# Side-chain edits to a nanobody designed against NusB

The target is NusB from Actinomycetota, a bacterial transcription antitermination protein. The site is a surface of helices and a proline-containing loop, where acidic and hydrophobic side chains lie close together.

Target sequence: MHRAGLIPAGGAAASVTSVPGFGTRREAREDALAVLYEAEIAGGSSQEALGRRAVPPSDYAVEIALGVDADRERLDGLLRSHLVGWRLERLAVVDRALARMAAWELAHRDDVPTGVVLSEAVALATQYCGGDSPRFLNGVLRAVADEVRGIT

Starting nanobody (VHH) sequence: QVQLVESGGGLVQPGGSLRLSCAASGFTFTDYFMYWVRQPPGKGLEWVSGIVKKGDFTIYADSVEGRFTIIRDNDKKMVYLQMTSLKTEDTAVYYCAKGRKSRSEGGLSYEGQGTQVTVSS

Structure prediction before any mutation:
Amino acid sequence: MHRAGLIPAGGAAASVTSVPGFGTRREAREDALAVLYEAEIAGGSSQEALGRRAVPPSDYAVEIALGVDADRERLDGLLRSHLVGWRLERLAVVDRALARMAAWELAHRDDVPTGVVLSEAVALATQYCGGDSPRFLNGVLRAVADEVRGIT
Amino acid sequence: QVQLVESGGGLVQPGGSLRLSCAASGFTFTDYFMYWVRQPPGKGLEWVSGIVKKGDFTIYADSVEGRFTIIRDNDKKMVYLQMTSLKTEDTAVYYCAKGRKSRSEGGLSYEGQGTQVTVSS
């Protein structure tokens, strides 16, 4: 039997085999955020951003990036209805991409607990966004969650 | 055990068309995105196309966008690659591959022997 082969992911061959479980969806969310950001900076689609990559990211990252684009108007509507005193267009690109991704998970992935979506969004905002973004995004996204999943 | 069996390759002139097939078995086919990857002569593997679980979204590498179409049939556990407007640089062994769950898995996983596509005048 031939051994299965892998296409190297962005550099030297991986020396550590990944183990499914802890952090796999966090890694996917990071990759999806990068795709969404790149798409916005380039003025194009997530499909176009994915096509430029040497290796597509994990399946969940692809699913998020394509899903956000497919549902953009609805997701933006949800976000706008809960952005008190702010315009969606005035958020930093990273903040907007993160908000769209989290809103997508809340709206489309009922298998991901609300608390997980919110905590992951805060973690990413802490890592990639400035200032008060984590607190701000947590507030907006909790309101979106209440609307699409009900108050719990 | 996982099996991916590619077929449909051959010799074709530039500008021609070809349809590749991949028969999948030994895993829950509908749980995975599916991809085509290729290995040009003397080069490493490169991804070509991907398709989500339900088949309603597809992605393509820039080099094949607009010329190739990936299709899946979940009932028959088949993946297809319809290639048109073939160029000599499309010459490669083509493999189908399962998607991956984590970026630290390194890359896309392939299992089959591949199918040779040769584009020459």

Residues are numbered sequentially along each chain, not by an antibody scheme. All structures and effects on binding are computed estimates, presumably reasonable but not measured.

1. S104L changes a serine in the binder's CDR3 loop that only grazes target Ala14, Ser18 and Glu27. The variant ranks worse than the starting design and is dropped. It cannot be placed reliably on the target, so its contacts offer no explanation.

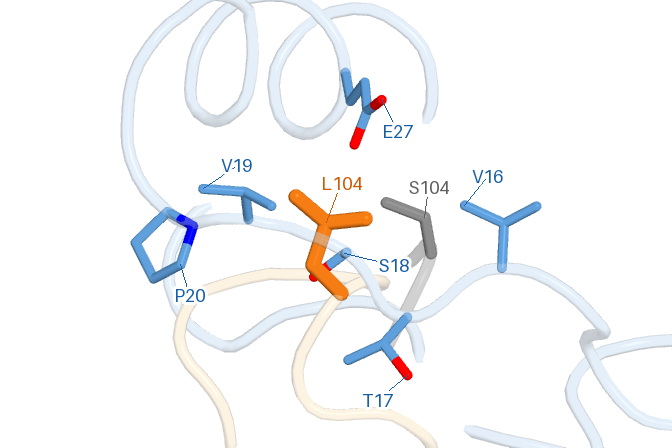
S104L laid onto the earlier design's pose, with the old side chain gray, the new one orange and target residues, including Ser18 and Glu27, blue. These views use one predicted model apiece and draw its polar contacts as dashes; a bond that most other predictions lack is treated as absent in the text.

2. Y35R replaces the binder's tyrosine at the edge of CDR1, which rests against target Pro56. Predicted affinity is far lower than for the starting design, and no dependable pose emerges. Aromatic rings pair well with proline, and a flexible, charged arginine is probably a poor substitute.

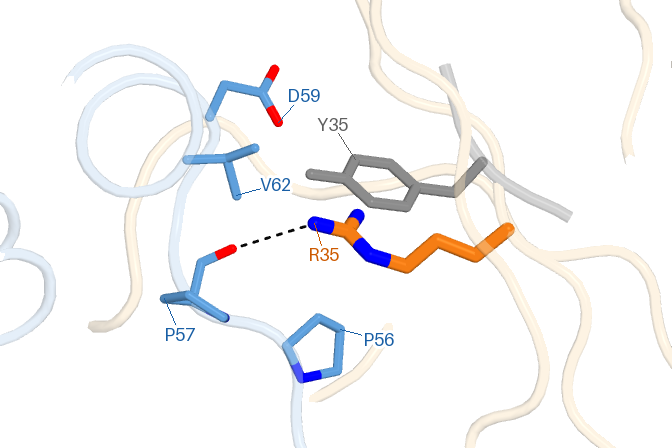
Y35R with target Pro56, Pro57, Asp59 and Val62.

3. R103Y alters a CDR3 arginine that lies against target Glu27 and forms salt bridges with Glu30 and Asp31. The edit is predicted to impair binding severely, so the starting design stays. The new pose is uncertain, but a bulky aromatic ring may fit this acidic patch badly.

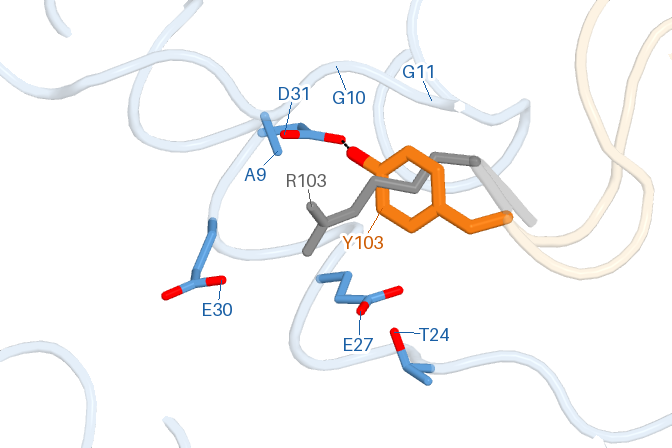
R103Y with target residues including Thr24, Glu27, Glu30 and Asp31.

4. R100M and G106M are made together in CDR3. Binder Arg100 hydrogen-bonds to the backbone of target Pro56, touches Ser58 and bonds through its own backbone to Asp59, while binder Gly106 only brushes target Ile7, Ala9 and Ala14. The pair ranks far worse than the starting design. No reliable pose is found, and the loss cannot be assigned to either edit alone.

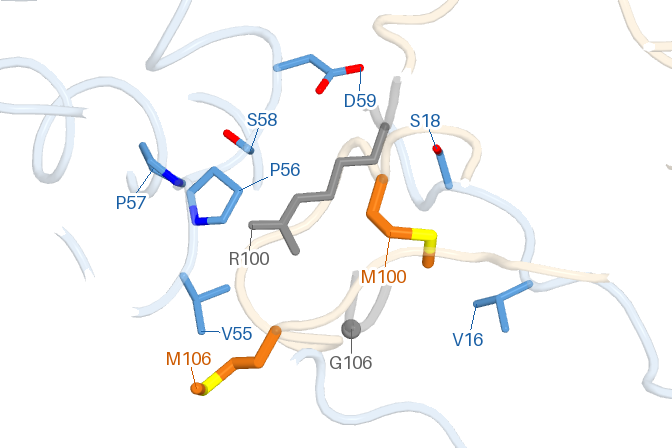
R100M and G106M with target Val16, Ser18 and Val55 through Asp59.

5. F33L in CDR1 is combined with T58R in CDR2. Binder Phe33 sits against target Asp59, Val62 and Glu63, with a hydrogen bond from its backbone to Asp59, and the backbone of binder Thr58 bonds to target Gln47. Predicted affinity is higher, making this the best design so far. Both new residues keep the old contacts. In addition, binder Lys53 now meets target Glu63 in a salt bridge, and binder Lys101 forms another with target Asp59. The smaller leucine may let these charges approach, although neither edit is tested alone.

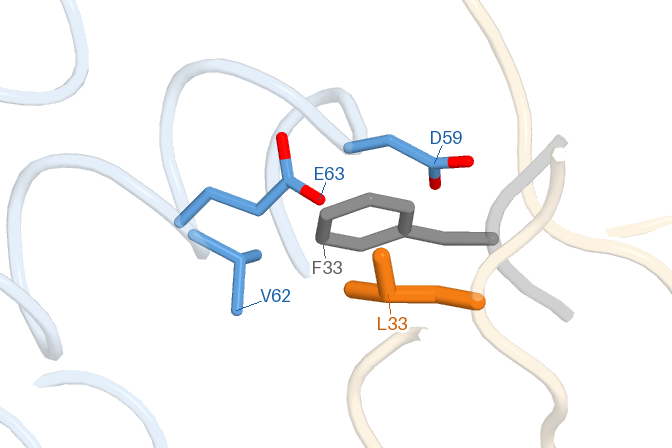
F33L with target Asp59, Val62 and Glu63.

6. K101L replaces the CDR3 lysine that pairs with target Asp59. The variant ranks worse than the best design so far. Leucine makes only glancing contact with target Thr24, Ser58 and Asp59, and binder Arg58 loses its backbone bond to target Gln47. A positive charge probably suits this acidic neighbourhood better than a hydrocarbon does.

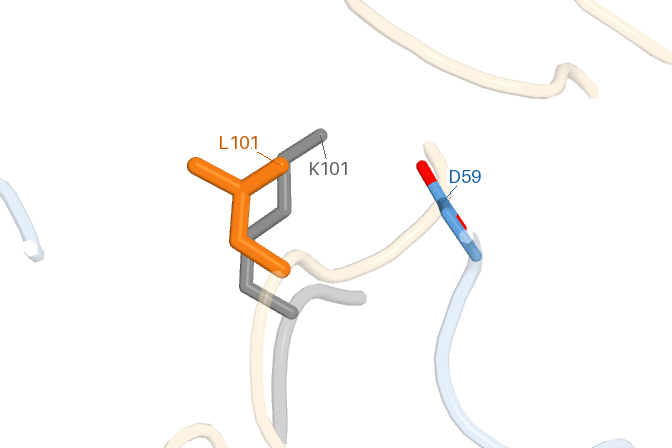
K101L with target Asp59, the old binder laid onto the new pose.

7. R103N exchanges the binder arginine that contacts target Glu27, Glu30 and Asp31. The edit is predicted to improve binding and is carried forward. Asparagine stays against Glu27 and hydrogen-bonds to both Glu27 and Asp31. The arginine's salt bridges are gone, as is the one between binder Lys101 and target Asp59, so none appears essential. A compact polar group may fit here better than a long charged one.

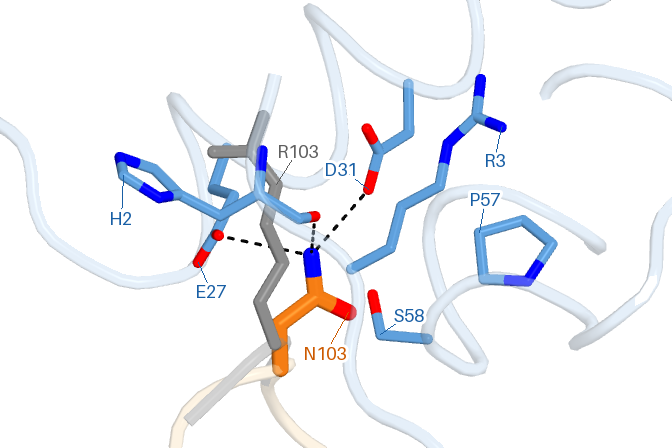
R103N with target residues including Glu27 and Asp31, the old binder laid onto the new pose.

8. R100K keeps the charge of the binder residue that engages target Pro56, Ser58 and Asp59. Predicted affinity is lower than for the best design so far. Lysine retains these contacts and also touches target Pro57, so the contacts do not explain the drop. Arginine's flat guanidinium group may offer better hydrogen-bond geometry.

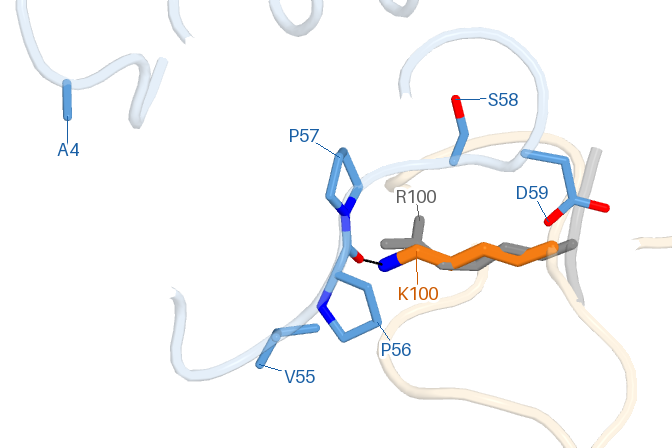
R100K with target Ala4 and Val55 through Asp59.

9. Y35W enlarges the binder's aromatic ring beside target Pro56. This variant ranks far worse and is discarded. It has no trustworthy pose, possibly because tryptophan is too large for the space that tyrosine fills.

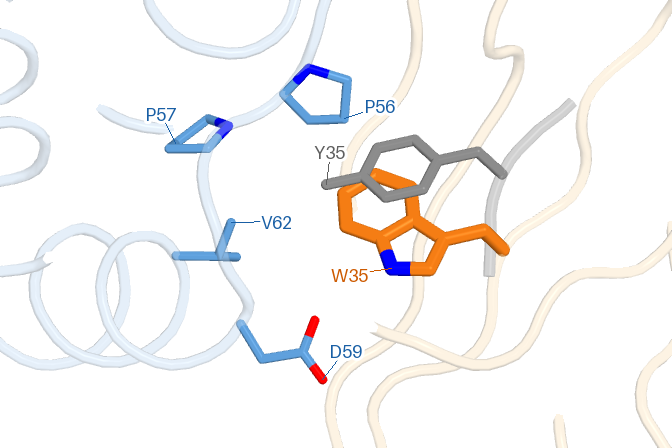
Y35W with target Pro56, Pro57, Asp59 and Val62.

10. G107E adds an acidic side chain at a CDR3 glycine that lightly touches target Leu6 and Ile7. The edit is predicted to impair binding, and glycine stays. Glutamate finds no consistent partner on the target. It may restrict the loop's backbone or bring unfavorable charge toward an acidic site.

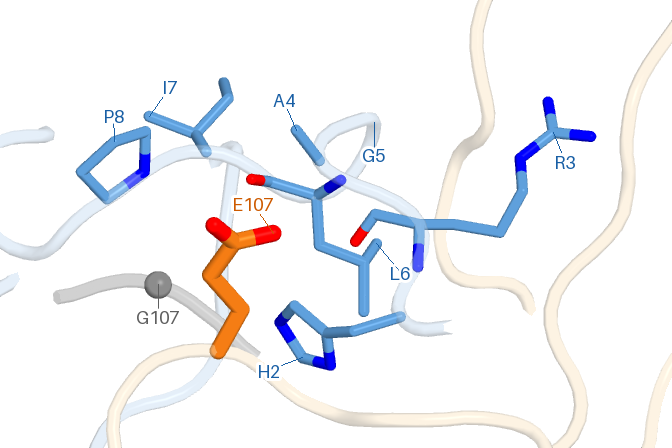
G107E with target His2 through Pro8.

11. F57L changes a CDR2 phenylalanine lying on target Leu66 and Ala70. The variant ranks better and becomes the best design so far. Leucine covers the same residues, so the contacts alone do not account for the gain. Its smaller, branched shape may sit more comfortably on this hydrophobic helix face.

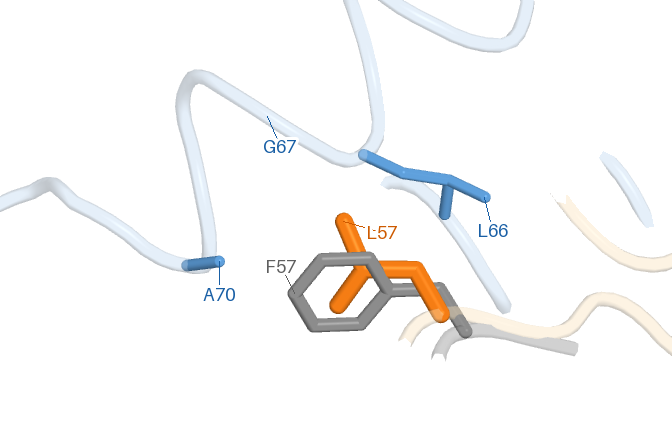
F57L with target Leu66, Gly67 and Ala70.

12. Y35V puts a small hydrophobic residue in place of the binder tyrosine on target Pro56. Predicted affinity is far lower than for the best design so far. Valine makes no lasting target contact, binder Leu33 and Lys53 no longer pack against target Glu63, and binder Leu57 leaves target Ala70. New contacts from binder Asp62 to target Gly51 and from binder Asn103 to target Glu27 do not compensate. Valine is probably too short to reach the proline.

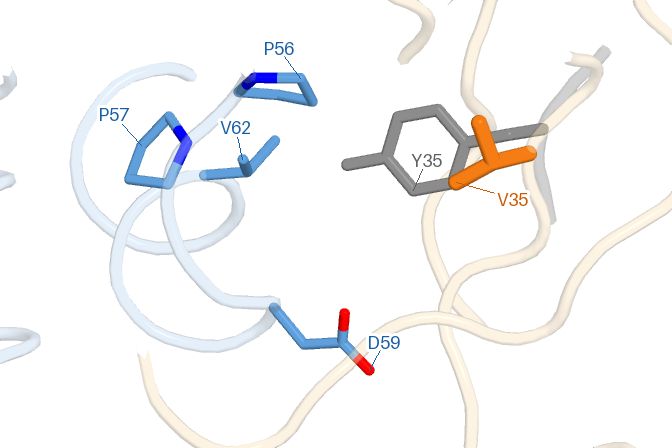
Y35V with target Pro56, Pro57, Asp59 and Val62.

13. N103H replaces the binder asparagine that hydrogen-bonds to target Glu27 and Asp31. It ranks worse, and asparagine is retained. Histidine makes the same contacts, which leaves the cause unclear. Taken with the tyrosine variant, the result suggests that rings fit here less well than a small amide.

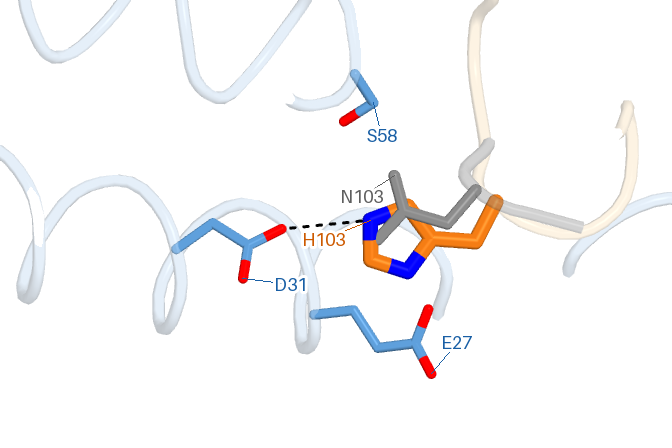
N103H with target Glu27, Asp31 and Ser58, the old binder laid onto the new pose.

14. R100Q substitutes a neutral amide for the binder arginine alongside target Pro56, Ser58 and Asp59. Predicted affinity is lower, so the edit is not kept. Glutamine preserves the contacts with Ser58 and Asp59 but lacks the hydrogen bond to the Pro56 backbone. That loss may contribute, though lysine keeps both bond and charge and still falls short, which points to arginine's particular shape.

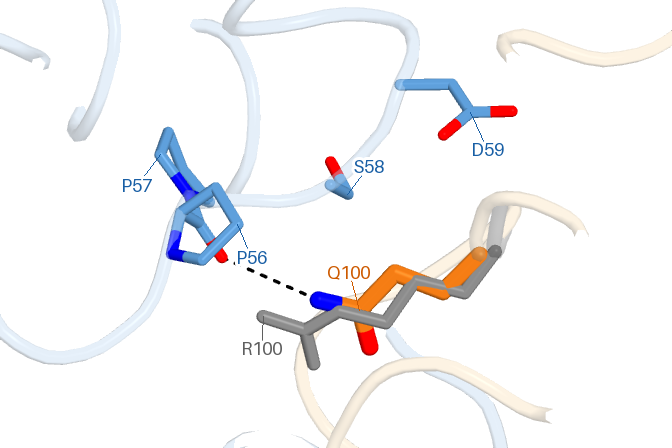
R100Q with target Pro56 through Asp59, the old binder laid onto the new pose.

15. Y35R is now made in the best design so far, where the binder tyrosine still rests on target Pro56. The edit is predicted to impair binding greatly. Arginine hydrogen-bonds to the backbone of target Pro57 and forms a salt bridge with Asp59, but gives up Pro56. Packing is also lost between binder Trp47 and target Leu50, and from binder Leu33 and Lys53 to target Glu63. The new polar bonds apparently cannot replace the fit of the ring.

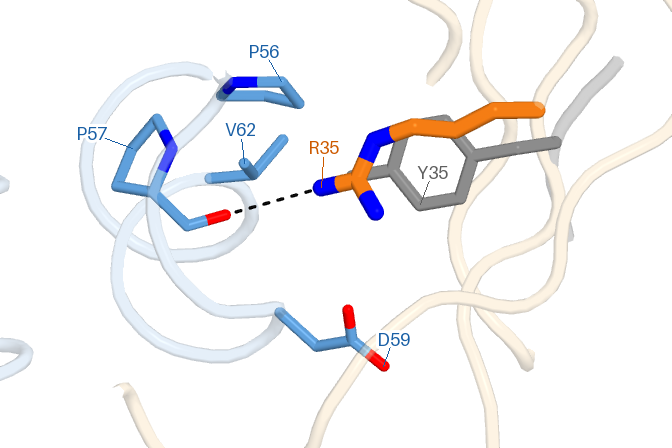
Y35R with target Pro56, Pro57, Asp59 and Val62.

16. L57R places a charge at the binder position covering target Leu66 and Ala70. The variant ranks worse than the best design so far. Arginine still touches both residues, but the salt bridge from binder Lys53 to target Glu63 disappears. A charged group probably suits this nonpolar patch less well and may disturb the nearby lysine.

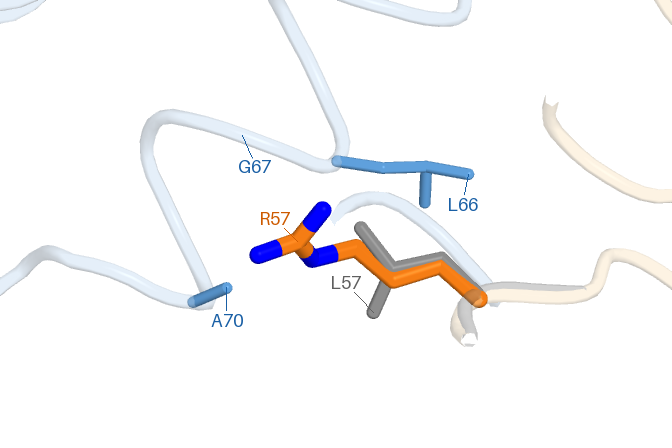
L57R with target Leu66, Gly67 and Ala70, the old binder laid onto the new pose.

The best design overall is variant 11, which carries F33L, F57L, T58R and R103N. It ranks far better than the starting design, and its interface is predicted with confidence.

Final sequence: QVQLVESGGGLVQPGGSLRLSCAASGFTFTDYLMYWVRQPPGKGLEWVSGIVKKGDLRIYADSVEGRFTIIRDNDKKMVYLQMTSLKTEDTAVYYCAKGRKSNSEGGLSYEGQGTQVTVSS

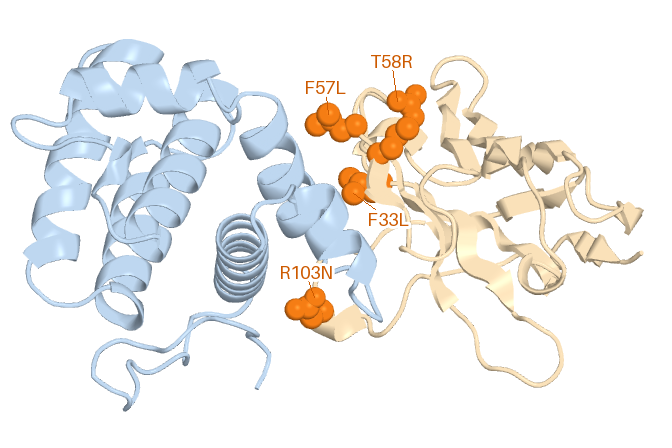
The whole final complex, with the target pale blue, the binder pale orange and the side chains that differ from the start as orange spheres.

Against this target, the predictions favor a binder that holds the loop around target Pro56 with Tyr35 and Arg100. Every replacement tried for the tyrosine ranks far worse, and neither lysine nor glutamine matches the arginine. Binder Trp47 and Leu108 also touch that proline, and binder Ile59 lies on target Leu50, Val62 and Leu66, although no variant tests these positions.

On the helices, the predictions favor leucine at binder position 57, over target Leu66 and Ala70, and a small polar asparagine at binder position 103, facing target Glu27 and Asp31. Binder Leu33 and Arg58 are supported only as a pair, which comes with a salt bridge from binder Lys53 to target Glu63. The binder changes they disfavor are arginine at the packing positions 35 and 57, rings at 103, leucine at 101 or 104, and glutamate at 107. Although the site is acidic, side-chain fit appears to matter more than added salt bridges.